# Tuning a nanobody against an FAD-binding oxidoreductase

Our target is an FAD-binding oxidoreductase from Pseudomonadota, or possibly one domain of it: RLYPQPEAVSAAVCNFPTLDAAVQSVIGIIQMGVPVARVEFMDAASVRSVNLHSKLTLRETPLLVFEFHGSPAGVQEQAETVQAITAEHGGMDFEWA

Our starting binder is a nanobody of 121 residues: QVQLVESGGGLVQAGGSLRLSCAASGRTSGISVMGWFRQAPGKEREFVAVVNRSGDSTDYAHSVKGRFTISRDNAKNTVYLQMNSLKPEDTAVYYCAVKRLADLFGDWAYWGQGTQVTVSS

Predicted complex (target, then binder):
């Protein structure tokens, strides 16, 4: 198999009830070896600021942003695994695309 | 890229209704938030309404609350603005805008070319 596959790029967001829940999710993702391309953390104040400036209605709690790169099937696998790990730690409002 | 095309604008008497549509095409799978903005002659563009991906969370400018309703049809990648009880002050070019999930925390970057709404007294 020598033809390159087009790289898919997807993102996900997930809210958490506490900072610790978000941190434990990241630790779990690293321990599972999920090759996320980027993880960013936003605290509740930052989420509130984004809601105000961008006219969004996100839940104002700690929030993680994920970025996935890979084949279409690979990004789907990453997103599904990350969704499961975040759910184990109380993740809310998970969205990916 | 994402391309946005608005339709449904026109001339209407005060008190009347119009329904705007905006169809998205291109890389639509990543669209998260869709919204409507408007710009009257000589004024800055202002926020009108926004709806999240699932359609269950919306927000409106105070000047249109109770009169306008935003909705979306994800199967058609289309957002709608139902405008009731129109006033001459609603006269403007109406723009559709979207945010992709990857760009959720940045500025609104994807805009349509606009559709004119004119409300006569």
């Amino acid at each position: 198999r020598l033809y390159p596959q087009p790289e898919a790029v997807s993102a996900a967001v997930c809210n958490f009830p506490t900072l610790d829940a978000a941190v434990q999710s990241v630790i779990g993702i690293i321990q599972m070896g999920v090759p996320v391309a980027r993880v960013e953390f936003m605290d509740a104040a930052s989420v509130r600021s984004v809601n105000l400036h961008s006219k969004l209605t996100l839940r104002e709690t700690p929030l993680l942003v994920f970025e996935f790169h890979g084949s279409p099937a690979g990004v789907q696998e990453q997103a599904e695994t990350v969704q499961a790990i975040t759910a184990e730690h109380g993740g809310m409002d998970f969205e990916w695309a | 890229q994402v391309q946005l095309v608005e339709s449904g604008g026109g001339l209407v008497q005060a008190g009347g209704s119009l329904r705007l549509s905006c169809a998205a095409s291109g890389r639509t799978s990543g669209i998260s938030v869709m919204g409507w903005f408007r710009q009257a002659p000589g004024k800055e563009r202002e926020f009108v309404a926004v709806v999240n991906r699932s359609g269950d969370s919306t927000d409106y400018a105070h000047s249109v609350k109770g009169r306008f309703t935003i909705s979306r049809d994800n199967a058609k990648n289309t957002v709608y603005l139902q405008m009731n009880s129109l006033k001459p002050e609603d006269t403007a070019v109406y723009y559709c805008a979207v945010k992709r999930l990857a760009d959720l925390f940045g500025d609104w970057a994807y805009w349509g070319q606009g559709t004119q709404v004119t409300v006569s007294s």

Numbering runs sequentially along each chain, without an antibody scheme. Every structure here, and every verdict on binding, comes from computation rather than measurement.

Let's look at the site. The target's strands supply hydrophobic residues, including V9, A11, V13, M42, L63 and V65, along with the acidic E95. Helical V50 and S54 lead into a loop running from K55 to R59.

The nanobody meets this surface largely through CDR3, using K99, L101, L104, F105 and W108. Its S32 in CDR1 and R53 in CDR2 engage target E95, while its V33, F47 and S57 touch the target loop. Each round makes one substitution in the best design so far.

## Round 1: W to F at position 108

For the variant with W to F at position 108, the interface is predicted to bind far better. The tryptophan donates a hydrogen bond to the backbone of target S54, whereas phenylalanine only brushes S54 and K55. But binder K99 and the backbone of F105 now form their own hydrogen bonds to S54, so the smaller ring may let CDR3 settle more favorably. We keep F108.

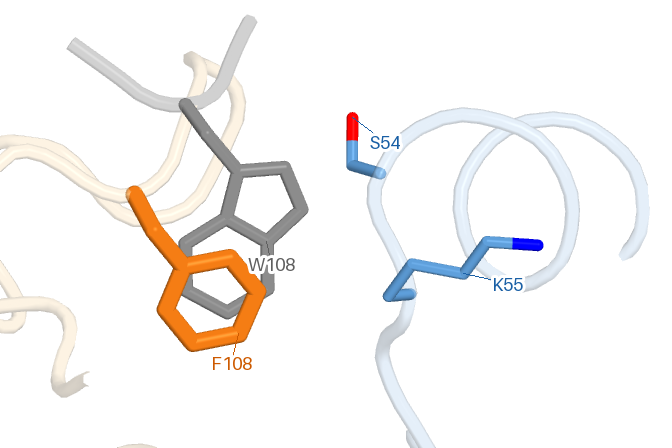
W to F at position 108 beside target S54 and K55, with the old side chain gray, the new one orange and target residues blue. The close-ups each come from a single predicted structure, whose polar contacts are dashed; the text follows the consensus of the predictions, so the two can differ.

## Round 2: A to R at position 102

A to R at position 102: a better binder, by prediction. This CDR3 alanine just grazes target A11, while arginine lies against V9. Its long hydrocarbon stem probably provides the reach. We carry R102 forward.

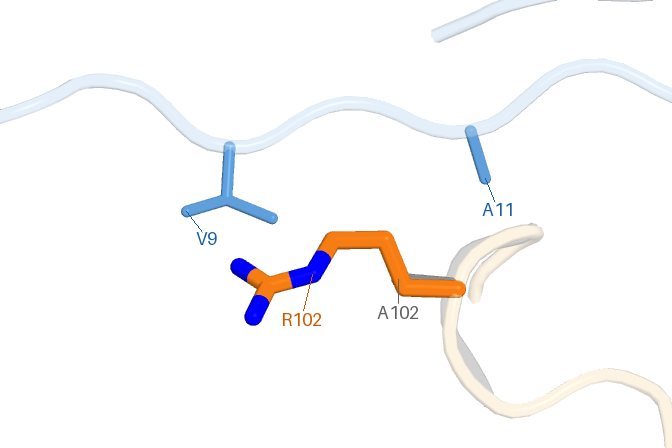
A to R at position 102, with target V9 and A11.

## Round 3: F to Y at position 105

Basically, F to Y at position 105 pushes predicted binding far downward. The phenylalanine sits among target M42, V50, L56 and V65. The tyrosine variant cannot be placed reliably, so we can only suspect that a hydroxyl is costly to bury in this greasy patch. F105 stays.

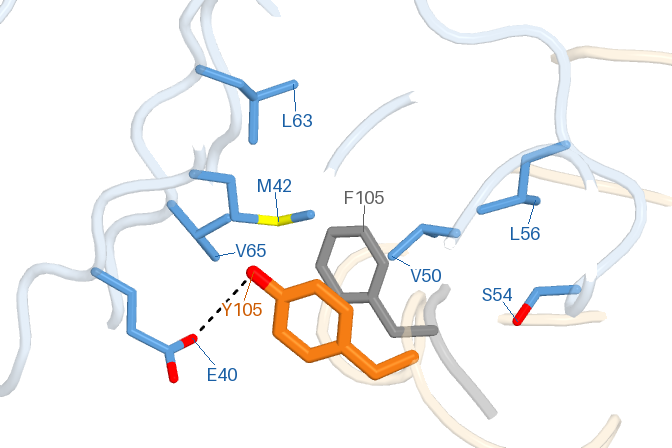
F to Y at position 105, with target residues including E40, M42, V50 and V65.

## Round 4: S to T at position 57

Next comes S to T at position 57, and computed affinity is roughly maintained. The CDR2 serine hydrogen-bonds to both the backbone and side chain of target T57. Threonine retains a hydroxyl and the side-chain bond, which seems to suffice. We stay with serine.

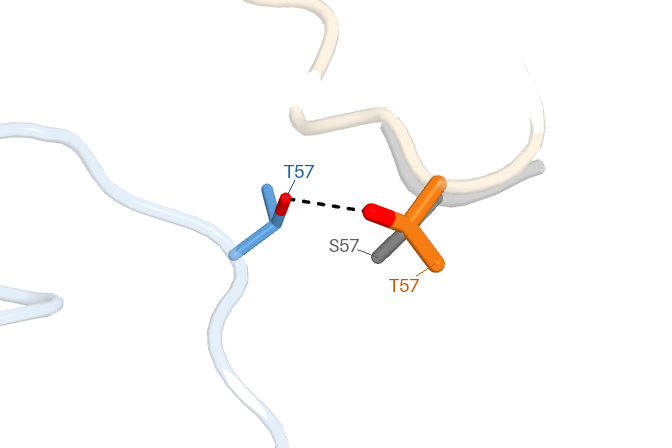
S to T at binder position 57, with target T57.

## Round 5: K to N at position 99

The binder is altered by K to N at position 99, and its modelled grip loosens sharply. Lysine hydrogen-bonds to the backbone of target S54. Asparagine may be too short to do so, though there is no trustworthy pose to check. We retain K99.

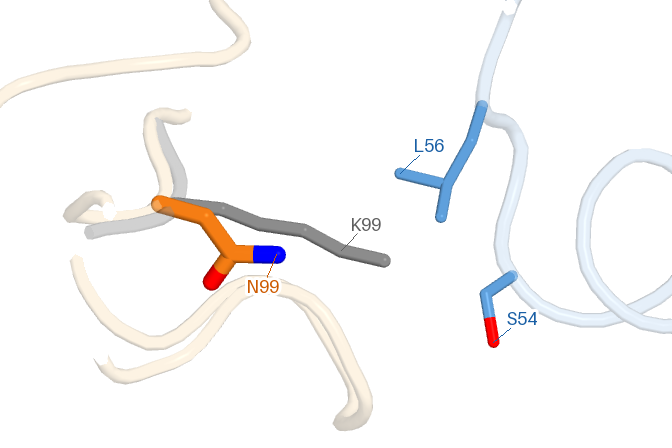
K to N at position 99, laid onto the earlier design's pose, with target S54 and L56.

## Round 6: F to M at position 105

With F to M at position 105, the interface is expected to bind far worse. Methionine preserves the backbone's hydrogen bond to target S54 and still touches M42 and V50, but gives up L56 and V65. Hydrophobicity alone seems insufficient: a flat ring probably fills this space better than a flexible chain. F105 remains.

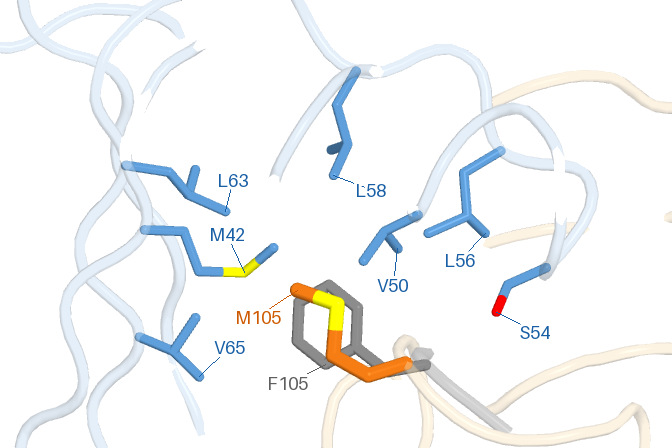
F to M at position 105, with target residues including M42, V50, L56 and V65.

## Round 7: R to G at position 102

R to G at position 102 gives a worse predicted binder. The contact with target V9 disappears, and glycine hardly reaches A11. As with alanine, a small residue apparently leaves useful surface uncovered, so we keep arginine.

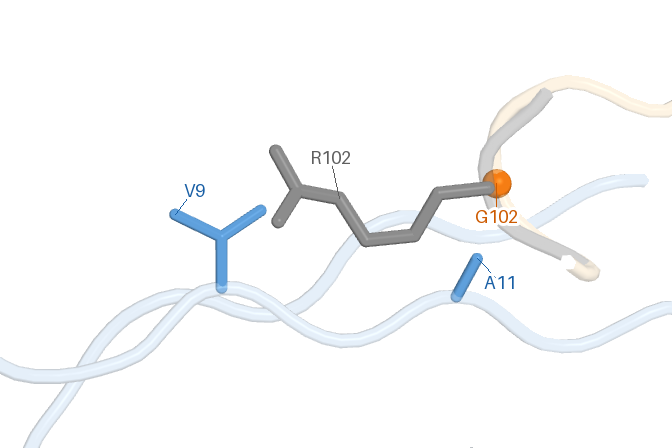
R to G at position 102, with target V9 and A11.

## Round 8: S to R at position 57

In short, S to R at position 57 moves computed binding upward. Arginine holds the hydrogen bond to the backbone of target T57, drops the one to its side chain, and rests against target R59. That brings positive charges together, but arginines can stack, and the added contact plausibly outweighs the repulsion. We adopt R57.

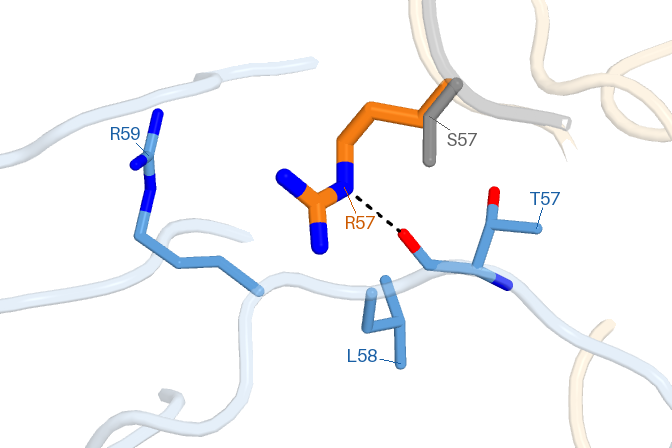
S to R at binder position 57, with target T57, L58 and R59.

## Round 9: L to G at position 104

Now take L to G at position 104: predicted affinity is much worse. Leucine leans on target L56, whereas glycine makes no lasting contact. Binder K99 also loses its bond to target S54, and new contacts from binder V33, R102 and F105 fail to compensate. Lost bulk and a floppier CDR3 may both contribute. L104 stays.

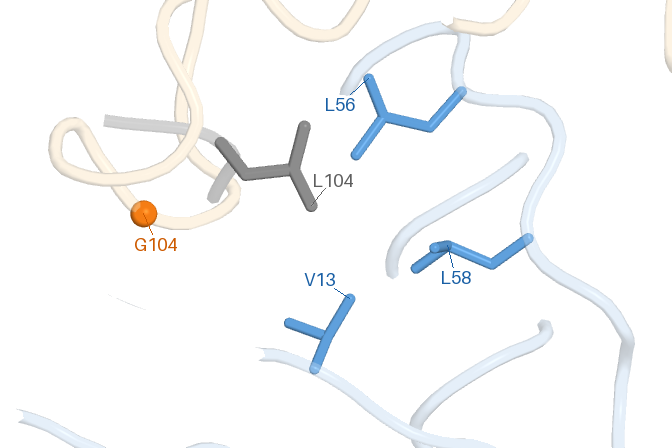
L to G at position 104, with target V13, L56 and L58.

## Round 10: N to H at position 52

Changing N to H at position 52 loosens the binder's predicted grip. The CDR2 asparagine only skims target T57, and histidine gains a hydrogen bond to E95. However, binder R57 parts from target R59, and binder F105 from target L63. The new bond seems not to repay that disturbance, so we retain N52.

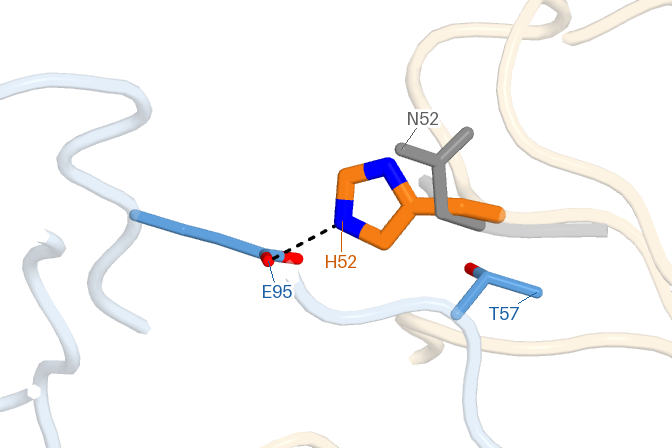
N to H at position 52, with target T57 and E95.

## Round 11: R to N at position 57

For R to N at position 57, the modelled interface binds far worse. Asparagine scarcely touches target T57, losing both the backbone hydrogen bond and the contact with R59. It probably lacks the reach, and arginine stays.

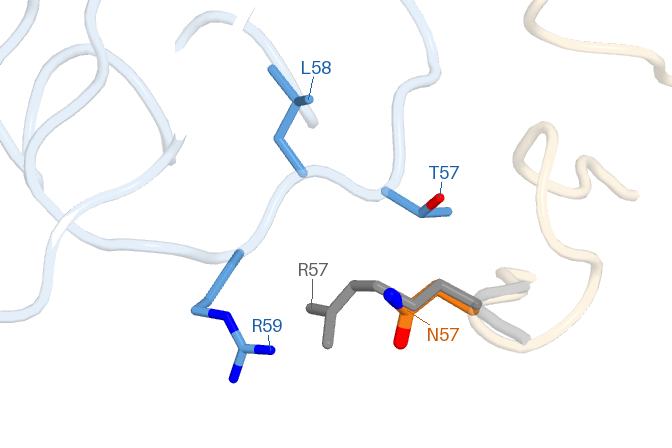
R to N at binder position 57, with target T57, L58 and R59.

## Round 12: S to K at position 32

S to K at position 32: a far worse binder in the prediction. Serine's hydrogen bond to target E95 becomes a salt bridge, which sounds attractive. Yet binder R53, L101 and R102 lose packing against target E95, A97 and V9, respectively. Lysine may crowd a spot that R53 already serves. We keep S32.

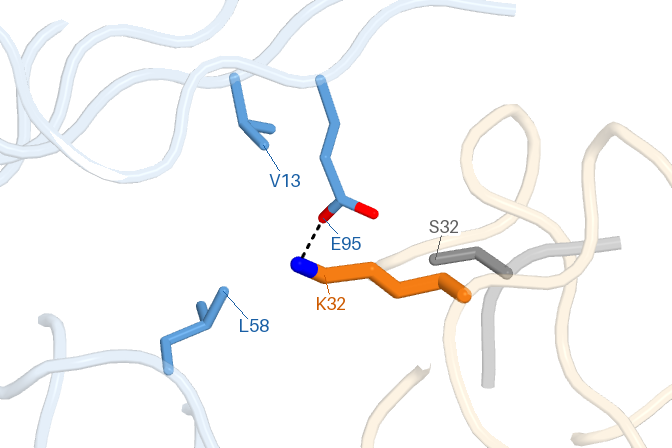
S to K at position 32, with target V13, L58 and E95.

## Round 13: L to F at position 101

Put simply, L to F at position 101 pushes expected binding downward. Leucine nestles against target A11, V13, E95, W96 and A97. Phenylalanine keeps these and adds A12, but binder S32 loses its bond to E95, while binder R102 and F105 leave target V9 and L63. The larger ring seems to displace its neighbors, so L101 remains.

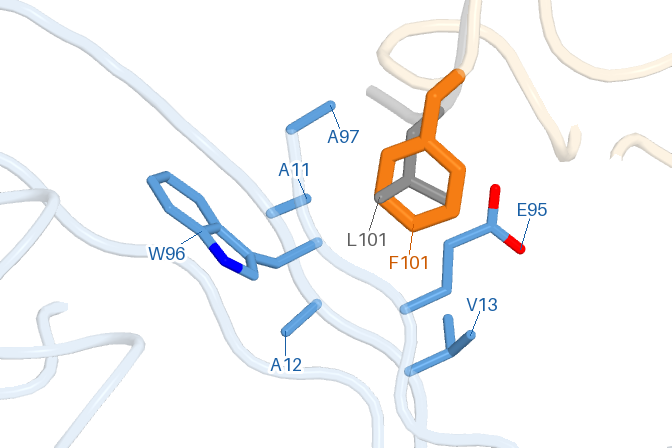
L to F at position 101, with target A11 to V13 and E95 to A97.

## Round 14: K to R at position 99

We come to K to R at position 99, where computed affinity worsens. Arginine still bonds to the backbone of target S54 and touches L56, and it adds packing against S54. Meanwhile, binder F105 loses its backbone bond to S54 and its contact with L63, perhaps because of arginine's broader tip. We keep lysine.

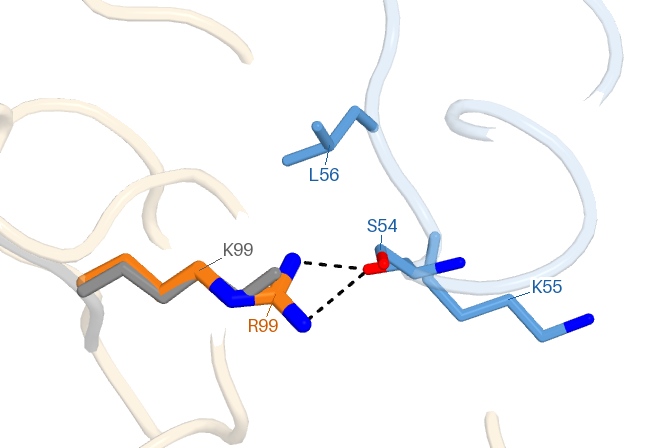
K to R at position 99, with target S54, K55 and L56.

## Round 15: L to I at position 104

Altering the binder by L to I at position 104 leaves its predicted grip about as it was. Both side chains rest on target L56, suggesting that hydrophobic bulk matters more here than branching. Leucine stays.

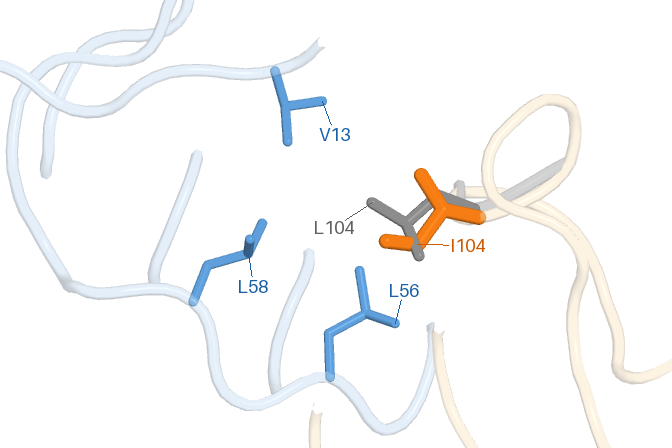
L to I at position 104, with target V13, L56 and L58.

## Round 16: R to D at position 57

The variant with R to D at position 57 is predicted to bind far worse. You might expect aspartate to pair with target R59, but it only lies against T57, without arginine's hydrogen bond. Opposite charge apparently offers little when the side chain falls short. We retain R57.

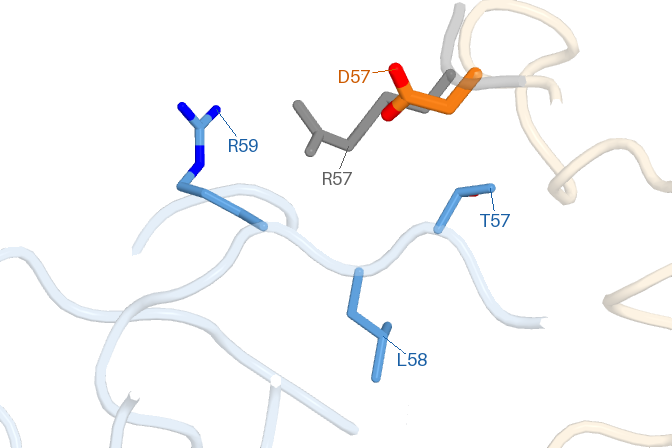
R to D at binder position 57, with target T57, L58 and R59.

## Round 17: T to D at position 58

T to D at position 58: essentially no change in computed binding. Either CDR2 residue makes only glancing contact with target T57. The backbone of binder R57 gains a hydrogen bond to that threonine, and the contacts don't explain why this brings no benefit. Binder T58 stays.

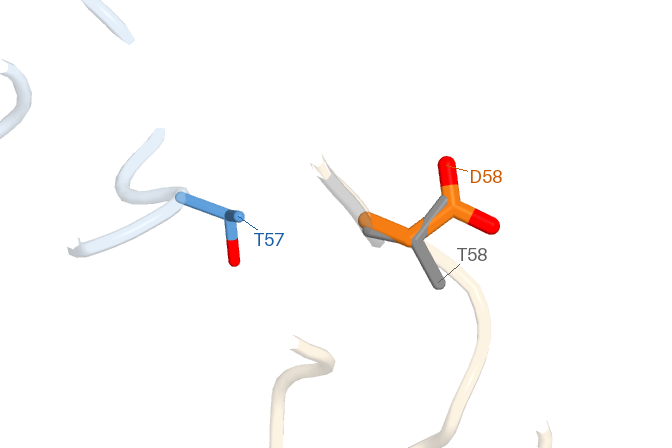
T to D at binder position 58, with target T57.

## The resulting design

The best design overall is: QVQLVESGGGLVQAGGSLRLSCAASGRTSGISVMGWFRQAPGKEREFVAVVNRSGDRTDYAHSVKGRFTISRDNAKNTVYLQMNSLKPEDTAVYYCAVKRLRDLFGDFAYWGQGTQVTVSS

It combines W to F at position 108, A to R at position 102 and S to R at position 57. Its interface is confidently modelled, and it is predicted to bind far better than the start.

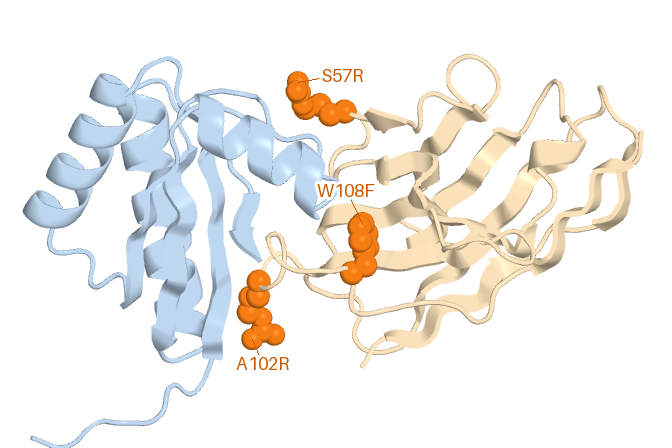
The final complex, with the target pale blue, the binder pale orange and the substituted side chains as orange spheres.

## What this target wants

The predictions favor a closely fitted hydrophobic CDR3. That means phenylalanine at 105 for the target patch around M42, V50 and V65, leucine at 101 against the strands, and leucine or isoleucine at 104 over target L56. Lysine at 99 and phenylalanine at 108 appear to support the hydrogen bonding to target S54.

Around that core, they favor reach, with arginines at binder positions 102 and 57 extending to target V9 and R59. At target E95, they favor keeping the binder's small S32 alongside R53, although R53 itself is never varied.

They argue against a hydroxyl or a flexible chain at 105, glycine at 102 or 104, asparagine or aspartate at 57, and either asparagine or arginine at 99. Be wary, too, of extra bulk at 32, 52 and 101. At each, the larger residue gains a contact while others are lost, and predicted binding falls.